# Designing a minibinder against an Enterococcaceae sensor histidine kinase

The target is a sensor histidine kinase from Enterococcaceae, possibly one domain of the full protein.

Target sequence: MDTNTFIHKVLDSFQLLAEEQEKQLIFKENKSFNADIDVVKLHQVLLILLDNAFKYTKTGDSINVTSSLTNKKQWEVSIKNFEPHINEDKLNHIFTKFYREDDSRNKETGGNGLGLSIAKQIVEEHGGNIQAKNLTPVGVSFTFRLPLMHVKKPKH

Starting binder sequence: MDKDIKRYISLLEIFAEAIKKLINTPDDEESKKEKEQIIFYLIYLMELIIRILKRILRKLEKQ

Folding the sequences together gives this model.
């Protein structure tokens, strides 16, 4: 599947939510490529990350999505918004506390199943990695990367 | 075709694939969390589908 087409399909579903909440959902396109995508699982990853971004983005602010191929031949998808910085100690553990329903992010994103640890599990099952970073001067980014050895070139 | 109708059909197709994954996920303790994840994902997809349908209905009522 074409990577930009996949991202557009996911984001189109969230454009209605963006309009209703008076937020801007922006996709900065880069060169697309074909990948053998598990559509359900990667849609689930993006849904978790976008749901999180919408919860912490204020009215009038934007959510910025990028999709690109890194120089190491990895598909990189990044979601950035203007939210307060995450405590640095929590940032290092934001994905690793799956068993702790008291974590505010896991609790707010549905400690019953739609937590950030679930997104990490799915990404790692596809041979990738996910991370969160504080942005200067404000904001947070959530980024996942999938290696091309698990992303097939088009054959058919 | 109306963009909202295309979005509705696309969400229904993903919803159907997610149901197929749920049915094909084993009933064992190892898979229990995966099944819960798919169920919450289906609930969220349903909410998006309902929002799209309400918007389509409002457009039809104004015609």
């Amino acid at each position: 599947m074409d990577t930009n087409t996949f991202i557009h399909k996911v984001l189109d579903s969230f454009q209605l939510l963006a309009e209703e909440q008076e937020k801007q959902l922006i996709f900065k396109e880069n060169k697309s490529f074909n990948a053998d995508i598990d559509v359900v699982k990667l849609h689930q990853v993006l849904l978790i990350l976008l749901d999180n971004a919408f919860k912490y983005t204020k009215t009038g602010d934007s959510i910025n999505v990028t999709s690109s191929l890194t120089n190491k031949k990895q598909w990189e998808v990044s979601i950035k918004n203007f939210e307060p910085h995450i405590n640095e100690d929590k940032l290092n553990h934001i994905f690793t506390k799956f068993y702790r329903e008291d974590d505010s992010r896991n609790k707010e994103t549905g400690g019953n199943g739609l937590g950030l640890s679930i997104a990490k599990q799915i990404v790692e099952e596809h041979g990738g990695n996910i991370q969160a970073k504080n942005l200067t001067p404000v904001g947070v980014s959530f980024t996942f990367r999938l290696p091309l050895m698990h992303v097939k070139k088009p054959k058919h | 075709m109306d963009k909202d109708i295309k979005r509705y059909i696309s969400l229904l197709e993903i919803f159907a694939e997610a149901i197929k994954k749920l049915i094909n996920t084993p009933d064992d303790e190892e898979s229990k969390k995966e099944k819960e994840q798919i169920i919450f994902y289906l609930i969220y997809l349903m909410e998006l589908i309902i929002r799209i349908l309400k918007r389509i209905l409002r457009k039809l009522e104004k015609q």

Nothing here was measured: the structures are computed models, and each effect was judged by comparing how a structure prediction model scored the interface with and without the change.

## I14T, I38Q, L45N

The first mutant combined three substitutions in the starting design, the first parent: I14T on the binder's helix 1, and I38Q and L45N on its helix 2. Together they were predicted to destabilize the complex, so the parent stayed as it was. In the parent, I14 packed against the target's H43, L45 packed against the target's L47, and I38 made only light contact with the target's K41 and Q44. All three greasy side chains became polar ones. The model no longer settled on a reliable placement for this mutant, so its new contacts cannot be read. A plausible reason for the loss is that polar groups pack less well against a surface such as L47, but the three effects cannot be separated.

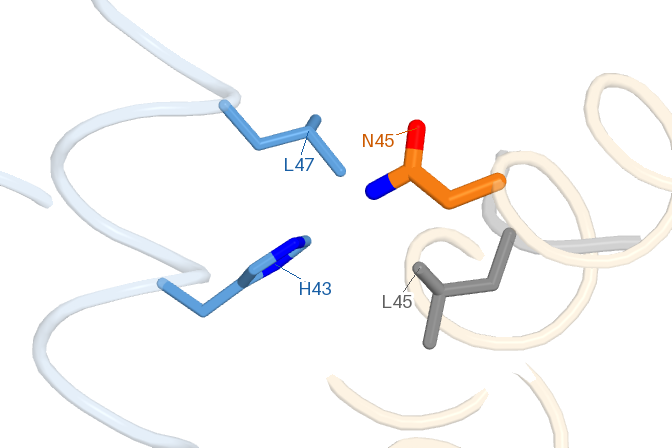
Close-up of L45N, with the variant laid onto the earlier design's pose: the old side chain is gray, the new one orange, and the target's H43 and L47 blue. Dashes in these pictures mark polar contacts in a single prediction; the discussion ignores those that don't recur across predictions.

## S10Y, K21R, Y44Q

This mutant carried S10Y and K21R on helix 1 and Y44Q on helix 2. Its predicted affinity was much higher, and it became the new parent with all three substitutions carried forward. S10 had only brushed the target's K9, whereas Y10 packed against it. R21 kept what K21 already had: a salt bridge with the target's D38 and packing on V40. Position 44 gave up contacts, since Y44 had packed on the target's F14, L47 and D51 and hydrogen-bonded to D51, while Q44 packed on L47 alone. Elsewhere, the binder's R7 gained a salt bridge with the target's D12 and packing on S13, L11 lost its packing on S13, and E34 came close to the target's E125, a pairing of like charges. The larger contact at position 10 and the new salt bridge at R7 may both have helped, but the gain belongs to the set and not to any one member.

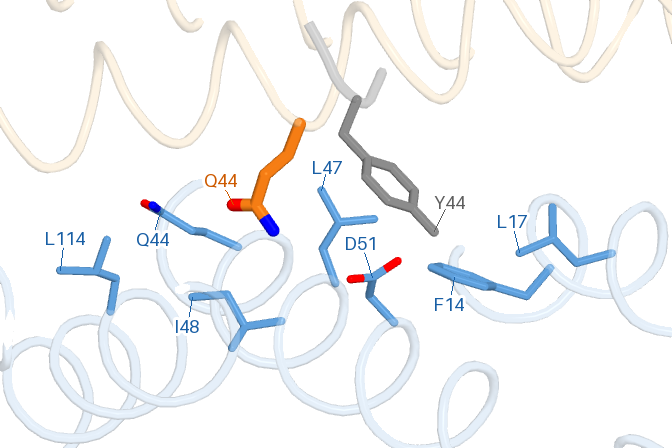
Close-up of Y44Q, with the target's F14, L17, Q44, L47, I48, D51 and L114.

## Y10I, Y41W, R58Y

Here Y10I on helix 1 was joined by Y41W and R58Y on helix 2. Predicted binding was greatly reduced, and the parent was kept. In the parent, Y10 packed on the target's K9, and R58 touched E20 only lightly. Y41 did far more, packing on the target's V40, H43, Q44 and L47 and hydrogen-bonding to H43. The model gave no dependable pose for the mutant, so what replaced these contacts is unknown. Tryptophan is bulkier than tyrosine and lacks its hydroxyl group, which may have disturbed a crowded spot, though the other two substitutions could be equally responsible.

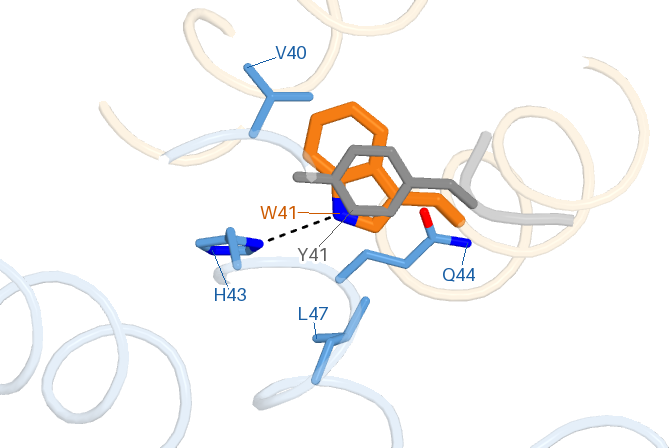
Close-up of Y41W, with the target's V40, H43, Q44 and L47.

## F40L

F40L, on helix 2, was tested alone. It was predicted to destabilize the complex strongly, and the parent remained in place. F40 had packed on the target's I48, G115 and I118. L40 kept only light contact with L114 and I118, even though L11 regained its packing on the target's S13. Both side chains are hydrophobic, so greasiness alone was evidently not enough; the likely difference is that leucine is smaller and lacks the flat aromatic ring. Because nothing else was changed, this loss can be assigned to position 40.

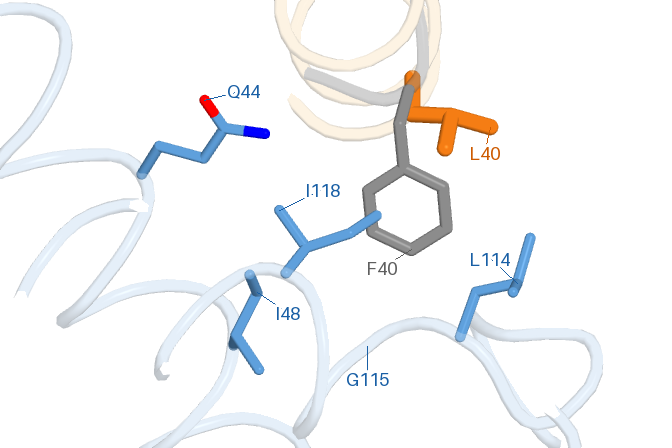
Close-up of F40L, with the target's Q44, I48, L114, G115 and I118.

## L11A, F40Y, R55K

With L11A on helix 1 and F40Y and R55K on helix 2, the mutant was predicted to bind more weakly, and the parent was not replaced. Y40 held on to the packing on the target's I48, G115 and I118 and added L114, so the contacts show no loss there. L11 had only grazed the target's S13 and H43, and A11 made no lasting contact. R55 had packed on L16 and formed salt bridges with both E19 and E20; K55 kept L16 and E19 but lost E20. The binder's R51 also lost its own salt bridge with E20. Weaker charge pairing around E20 may therefore have contributed, but the set does not reveal which substitution mattered most.

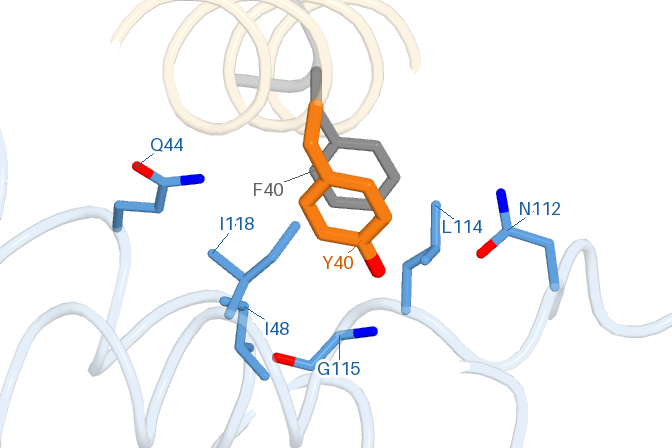
Close-up of F40Y, with the target's Q44, I48, N112, L114, G115 and I118.

## Q37E, Q44R, R51L

These three substitutions all sat on helix 2. The combination was predicted to diminish binding, and the parent carried on. Q37 had been a hub: it hydrogen-bonded to the target's K41, Q121 and E125, its backbone hydrogen-bonded to the target's Q44, and it packed on I122. E37 showed only packing on I118. R44 kept the packing on L47 and gained a salt bridge with D51, while L51 still packed on L16 and L17, and now on E20, but could no longer form a salt bridge with E20. Around them, E34 lost its salt bridge with the target's K41 but also moved away from E125. On helix 1, R7 shifted its packing from S13 to L16, Y10 gained H43, and L11 gained S13. The lost polar and charged contacts probably outweighed the new ones, though no single substitution can be blamed.

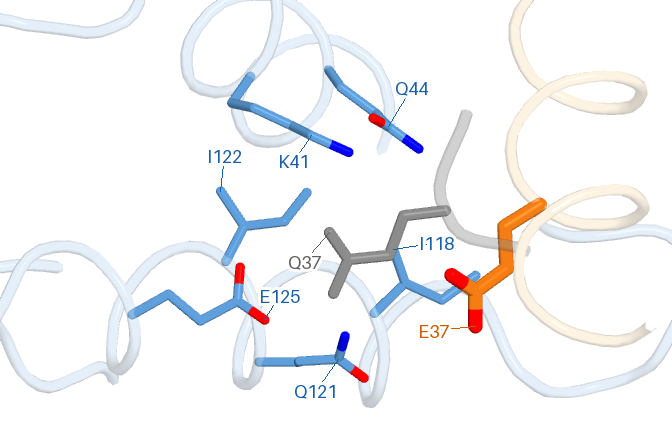
Close-up of Q37E, with the target's K41, Q44, I118, Q121, I122 and E125.

## R7N, L11P, R55Q

R7N and L11P changed helix 1, and R55Q changed helix 2. Predicted affinity was lower, leaving the parent unchanged. R7 had paired with the target's D12 through a salt bridge and a hydrogen bond to its backbone, and had packed on D12 and S13. N7 instead hydrogen-bonded to the backbone of L16 and packed there. P11 packed on S13, which L11 had barely reached. Q55 packed on L16 and E20, with hydrogen bonds to E20 and to the backbone of L17, in place of two salt bridges. Y10 gained H43, I52 gained S13 and I56 gained L16; E34 moved away from E125, while Q37 lost I122 and R51 lost L16. Two arginines facing acidic residues had become neutral, which may explain part of the loss; proline's tendency to disrupt helices is another possible factor that cannot be separated out.

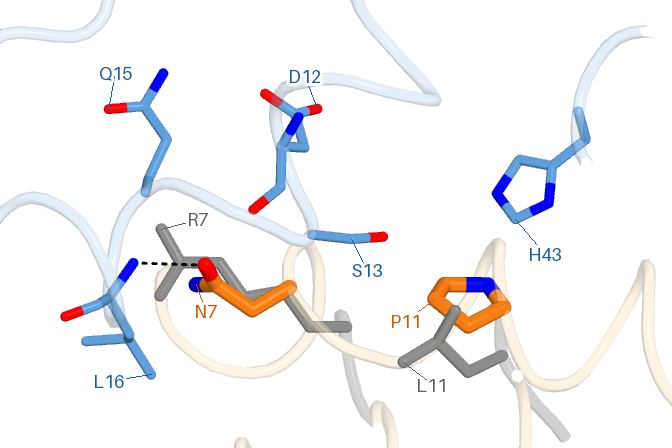
Close-up of R7N and L11P, with the target's D12, S13, Q15, L16 and H43.

## K33T

For K33T, a lone substitution on helix 2, predicted binding was essentially unchanged, and the parent was retained. K33 had packed on the target's Q121; the shorter T33 only skimmed Q121 and E125. R7 also lost its packing on S13. Since these small losses cost little, K33 probably contributed little to predicted binding in the first place.

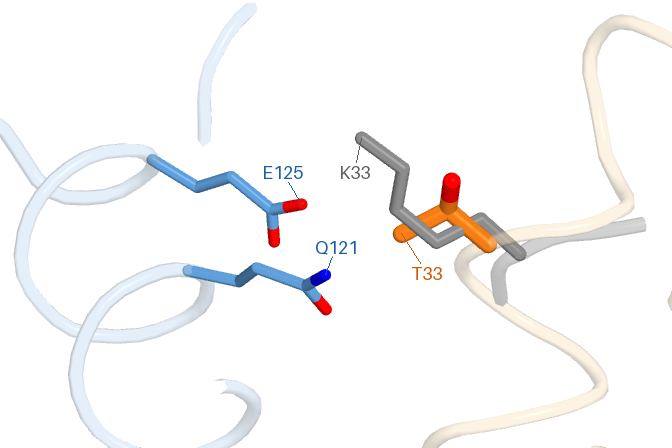
Close-up of K33T, with the target's Q121 and E125.

## R7M, R21K, L45S

R7M and R21K on helix 1 were combined with L45S on helix 2. The mutant was predicted to bind far more weakly, so the parent held. R7 had its salt bridge and backbone hydrogen bond with the target's D12, R21 its salt bridge with D38 and packing on V40, and L45 only light contact with H43 and L47. The mutant's placement was too uncertain for its contacts to be compared. Methionine carries no charge and cannot replace R7's salt bridge, which offers one likely cause. The roles of R21K and L45S stay open.

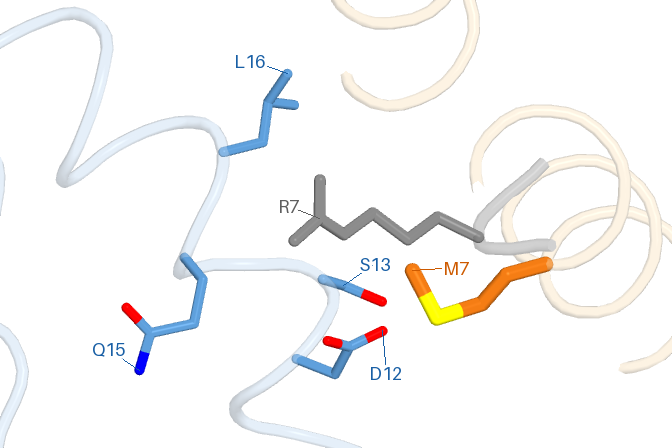
Close-up of R7M, with the variant laid onto the earlier design's pose and the target's D12, S13, Q15 and L16 shown.

## F40L, L45V, R51M

F40L returned, now accompanied by L45V and R51M, all on helix 2. The complex was predicted to be strongly destabilized, and the parent stood. L40 again lost the packing on I48, G115 and I118, keeping only a light touch on I118. V45 made the same light contacts with H43 and L47 as L45 had. M51 still packed on L16 and L17, and now on E20, but lost the salt bridge with E20. Elsewhere, I14 gained packing on V40 and E34 moved away from E125, whereas K33 came near the like-charged K97 and Q37 lost its hydrogen bond to K41 and its packing on I122. F40L had caused a large predicted loss by itself, so it probably accounts for much of this one; the shares of the other two are unknown.

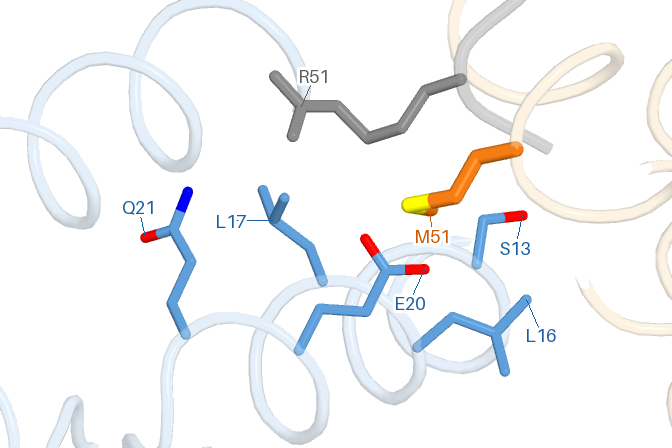
Close-up of R51M, with the target's S13, L16, L17, E20 and Q21.

## Q44D

Q44D, a single substitution on helix 2, was predicted to destabilize the complex, and the parent was kept. D44 still packed on the target's L47, as Q44 had, but it placed a negative charge close to the target's D51. F40 also lost its packing on I48 and G115, while L11 gained S13. Repulsion between the two acids is the simplest explanation.

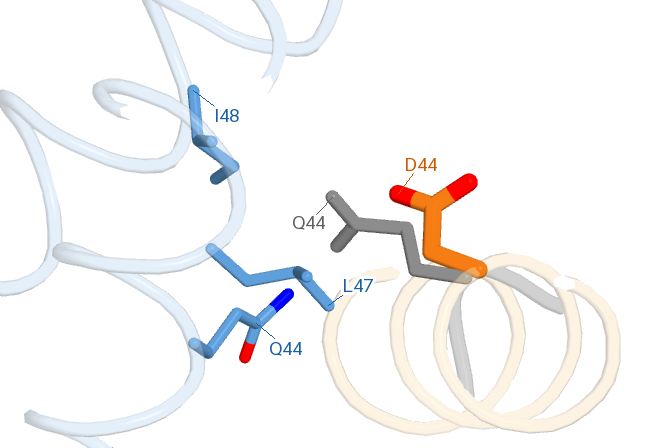
Close-up of Q44D, with the target's Q44, L47 and I48.

## I14L, R21F, R55G

This mutant joined I14L and R21F on helix 1 with R55G on helix 2. Predicted binding fell sharply, and the parent was left as it was. L14 packed on the target's H43 just as I14 had. F21 kept the packing on V40 but lost the salt bridge with D38. G55, with no side chain to speak of, merely touched L16 and E20 where R55 had packed on L16 and bridged both E19 and E20. Nearby, R51 exchanged its salt bridge with E20 for one with D51 and lost L16, while L11 gained S13. The loss of positive charge at two places facing acidic residues fits the result, but the substitutions cannot be ranked.

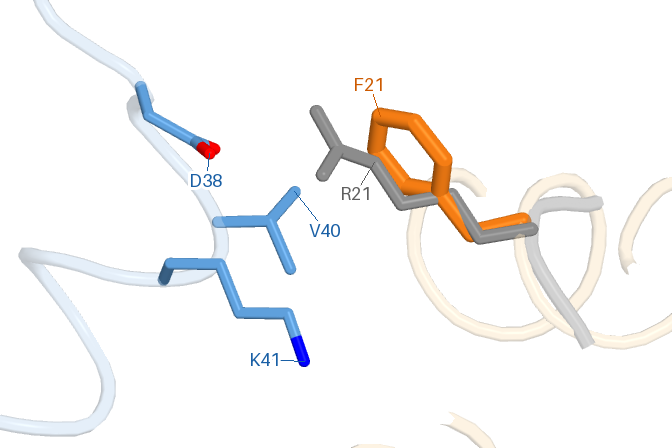
Close-up of R21F, with the target's D38, V40 and K41.

## K33N, I38K, Y41V

All three of these substitutions lay on helix 2. They were predicted to weaken binding greatly, and the parent was not replaced. In the parent, K33 packed on Q121, I38 lightly touched K41, and Y41 both packed on V40, H43, Q44 and L47 and hydrogen-bonded to H43. No trustworthy pose emerged for the mutant. Valine is smaller than tyrosine and cannot form that side-chain hydrogen bond, so Y41V is a reasonable suspect, but I38K also set a positive charge near the target's K41.

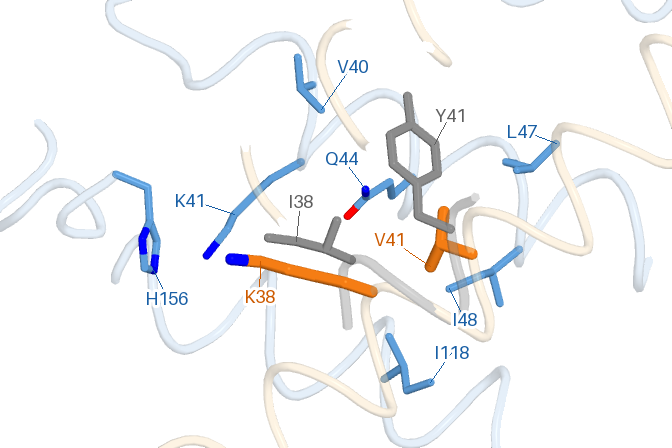
Close-up of Y41V and I38K, with the target's V40, K41, Q44, L47, I48, I118 and H156.

## L11M

L11M, made alone on helix 1, had almost no effect on predicted affinity, and the parent stayed. L11 had grazed the target's S13 and H43; M11 grazed only S13. The two side chains are similar in size and greasiness, and the contacts were slight from the outset, which may be why so little changed.

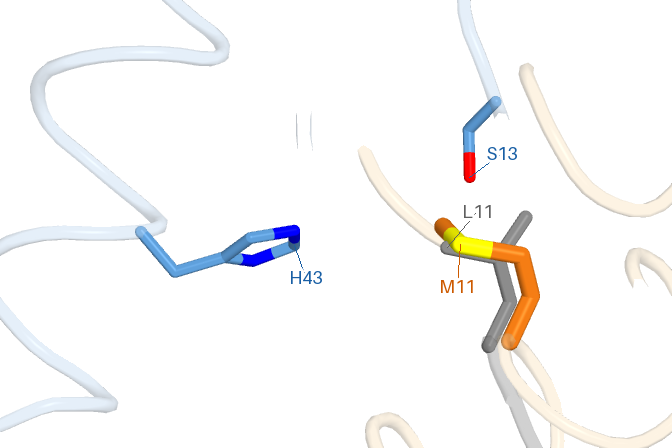
Close-up of L11M, with the target's S13 and H43.

## I14Y

I14Y, another single substitution on helix 1, was predicted to bind much more tightly, and it became the new parent. I14 had packed on the target's H43; Y14 kept that contact and added V40. The larger aromatic side chain probably covers more of this patch. As the only change made, I14Y can be credited with the predicted gain.

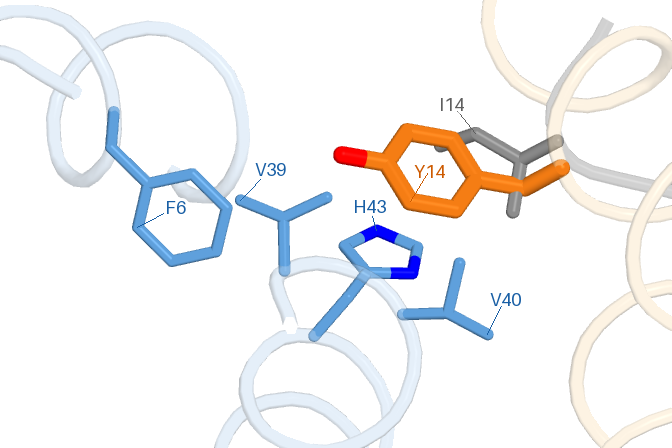
Close-up of I14Y, with the target's F6, V39, V40 and H43.

## R21Y

In the new parent, which carried Y14, R21Y on helix 1 was predicted to diminish binding severely. The parent was kept. R21 had bridged the target's D38 and packed on V40, whereas Y21 lost both contacts and packed on K41 instead. An aromatic ring cannot replace a positive charge beside D38, which probably explains much of the loss.

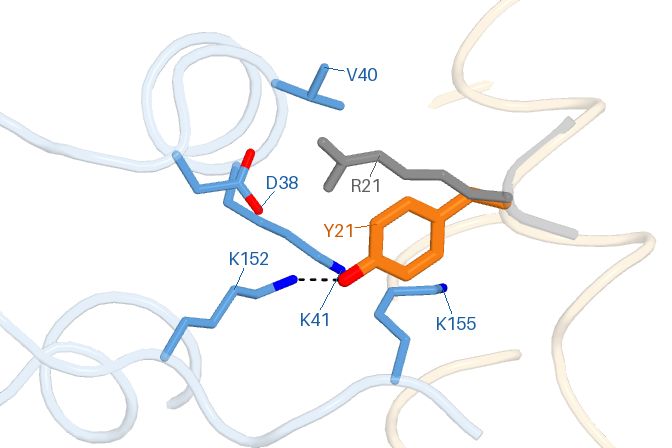
Close-up of R21Y, with the target's D38, V40, K41, K152 and K155.

## R21E

R21E reversed the charge at the same helix 1 position. It too was predicted to bind far more weakly, and the parent remained. E21 lost the salt bridge with D38 and only brushed V40; K33's renewed packing on Q121 did not make up for it. A negative side chain near the acidic D38 would be expected to repel it.

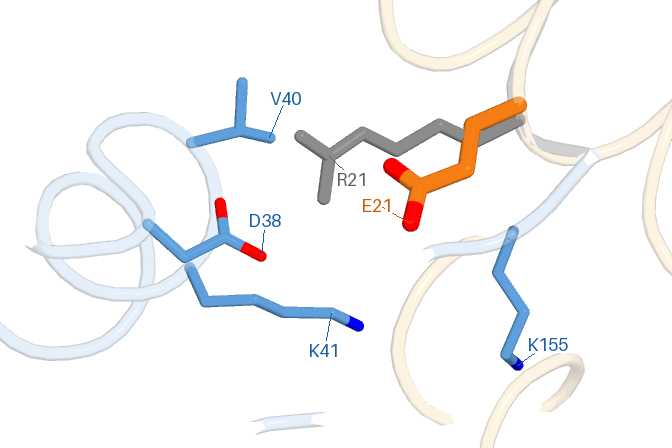
Close-up of R21E, with the target's D38, V40, K41 and K155.

## K3R

K3R, near the start of helix 1, left predicted binding about the same, and the parent was retained. K3 had made no steady contact with the target, while R3 formed a salt bridge with D12, and K33 gained packing on Q121. The contacts alone do not explain why these additions brought no clear benefit.

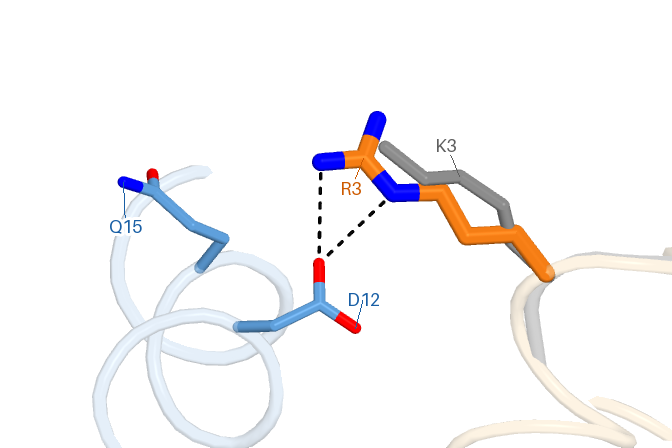
Close-up of K3R, with the target's D12 and Q15.

## The best design

The overall best was the parent carrying S10Y, I14Y, K21R and Y44Q. It was predicted to bind far more tightly than the starting design.

Final binder sequence: MDKDIKRYIYLLEYFAEAIKRLINTPDDEESKKEKEQIIFYLIQLMELIIRILKRILRKLEKQ

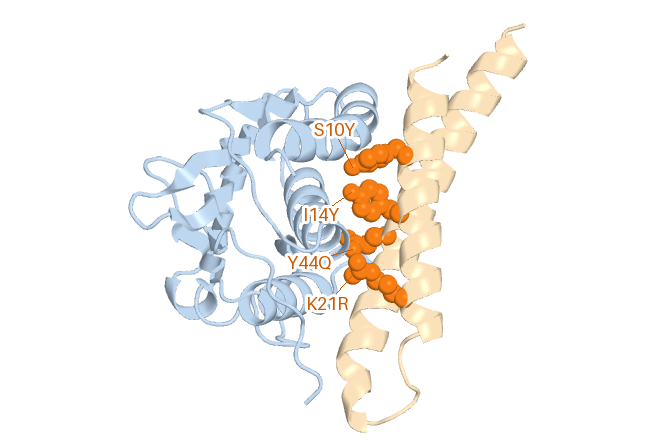
The whole final complex, with the target pale blue, the binder pale orange, and the side chains that differ from the start shown as orange spheres.

## What this target wants from a binder

The predictions favor a binder that sets aromatic side chains against the target's greasy patches and positive ones against its acids. The clearest lessons come from positions tested alone. At position 14, tyrosine was favored over isoleucine, with packing on the target's V40 and H43. At position 40, phenylalanine suited the surface formed by I48, L114, G115 and I118, and leucine was a poor substitute; tyrosine kept the packing, but was tried only alongside other changes. Position 21 calls for a positive charge facing D38, since tyrosine and glutamate both cost a great deal. Whether arginine is better than lysine there was never isolated. At position 44, glutamine was preferred to aspartate, which sat too near D51.

Other lessons are less certain because the substitutions came in groups. Keeping Y41 beside V40, H43, Q44 and L47 looks wise, as do R7 facing D12, and R51 and R55 facing E19 and E20. Q37, with its several hydrogen bonds, also seems worth preserving, and Y10 on the target's K9 is a reasonable choice. Positions 3, 11 and 33 tolerated the single changes tried there, so they offer some freedom, though not proof that anything will do.

What the predictions advise against is placing acids near D38 or D51, trimming the aromatic contact at position 40, and giving up arginines that face the target's acids. They also caution against counting contacts as if all were equal: Y44Q belonged to a much improved set despite making fewer of them, and K3R gained a salt bridge without a clear predicted benefit.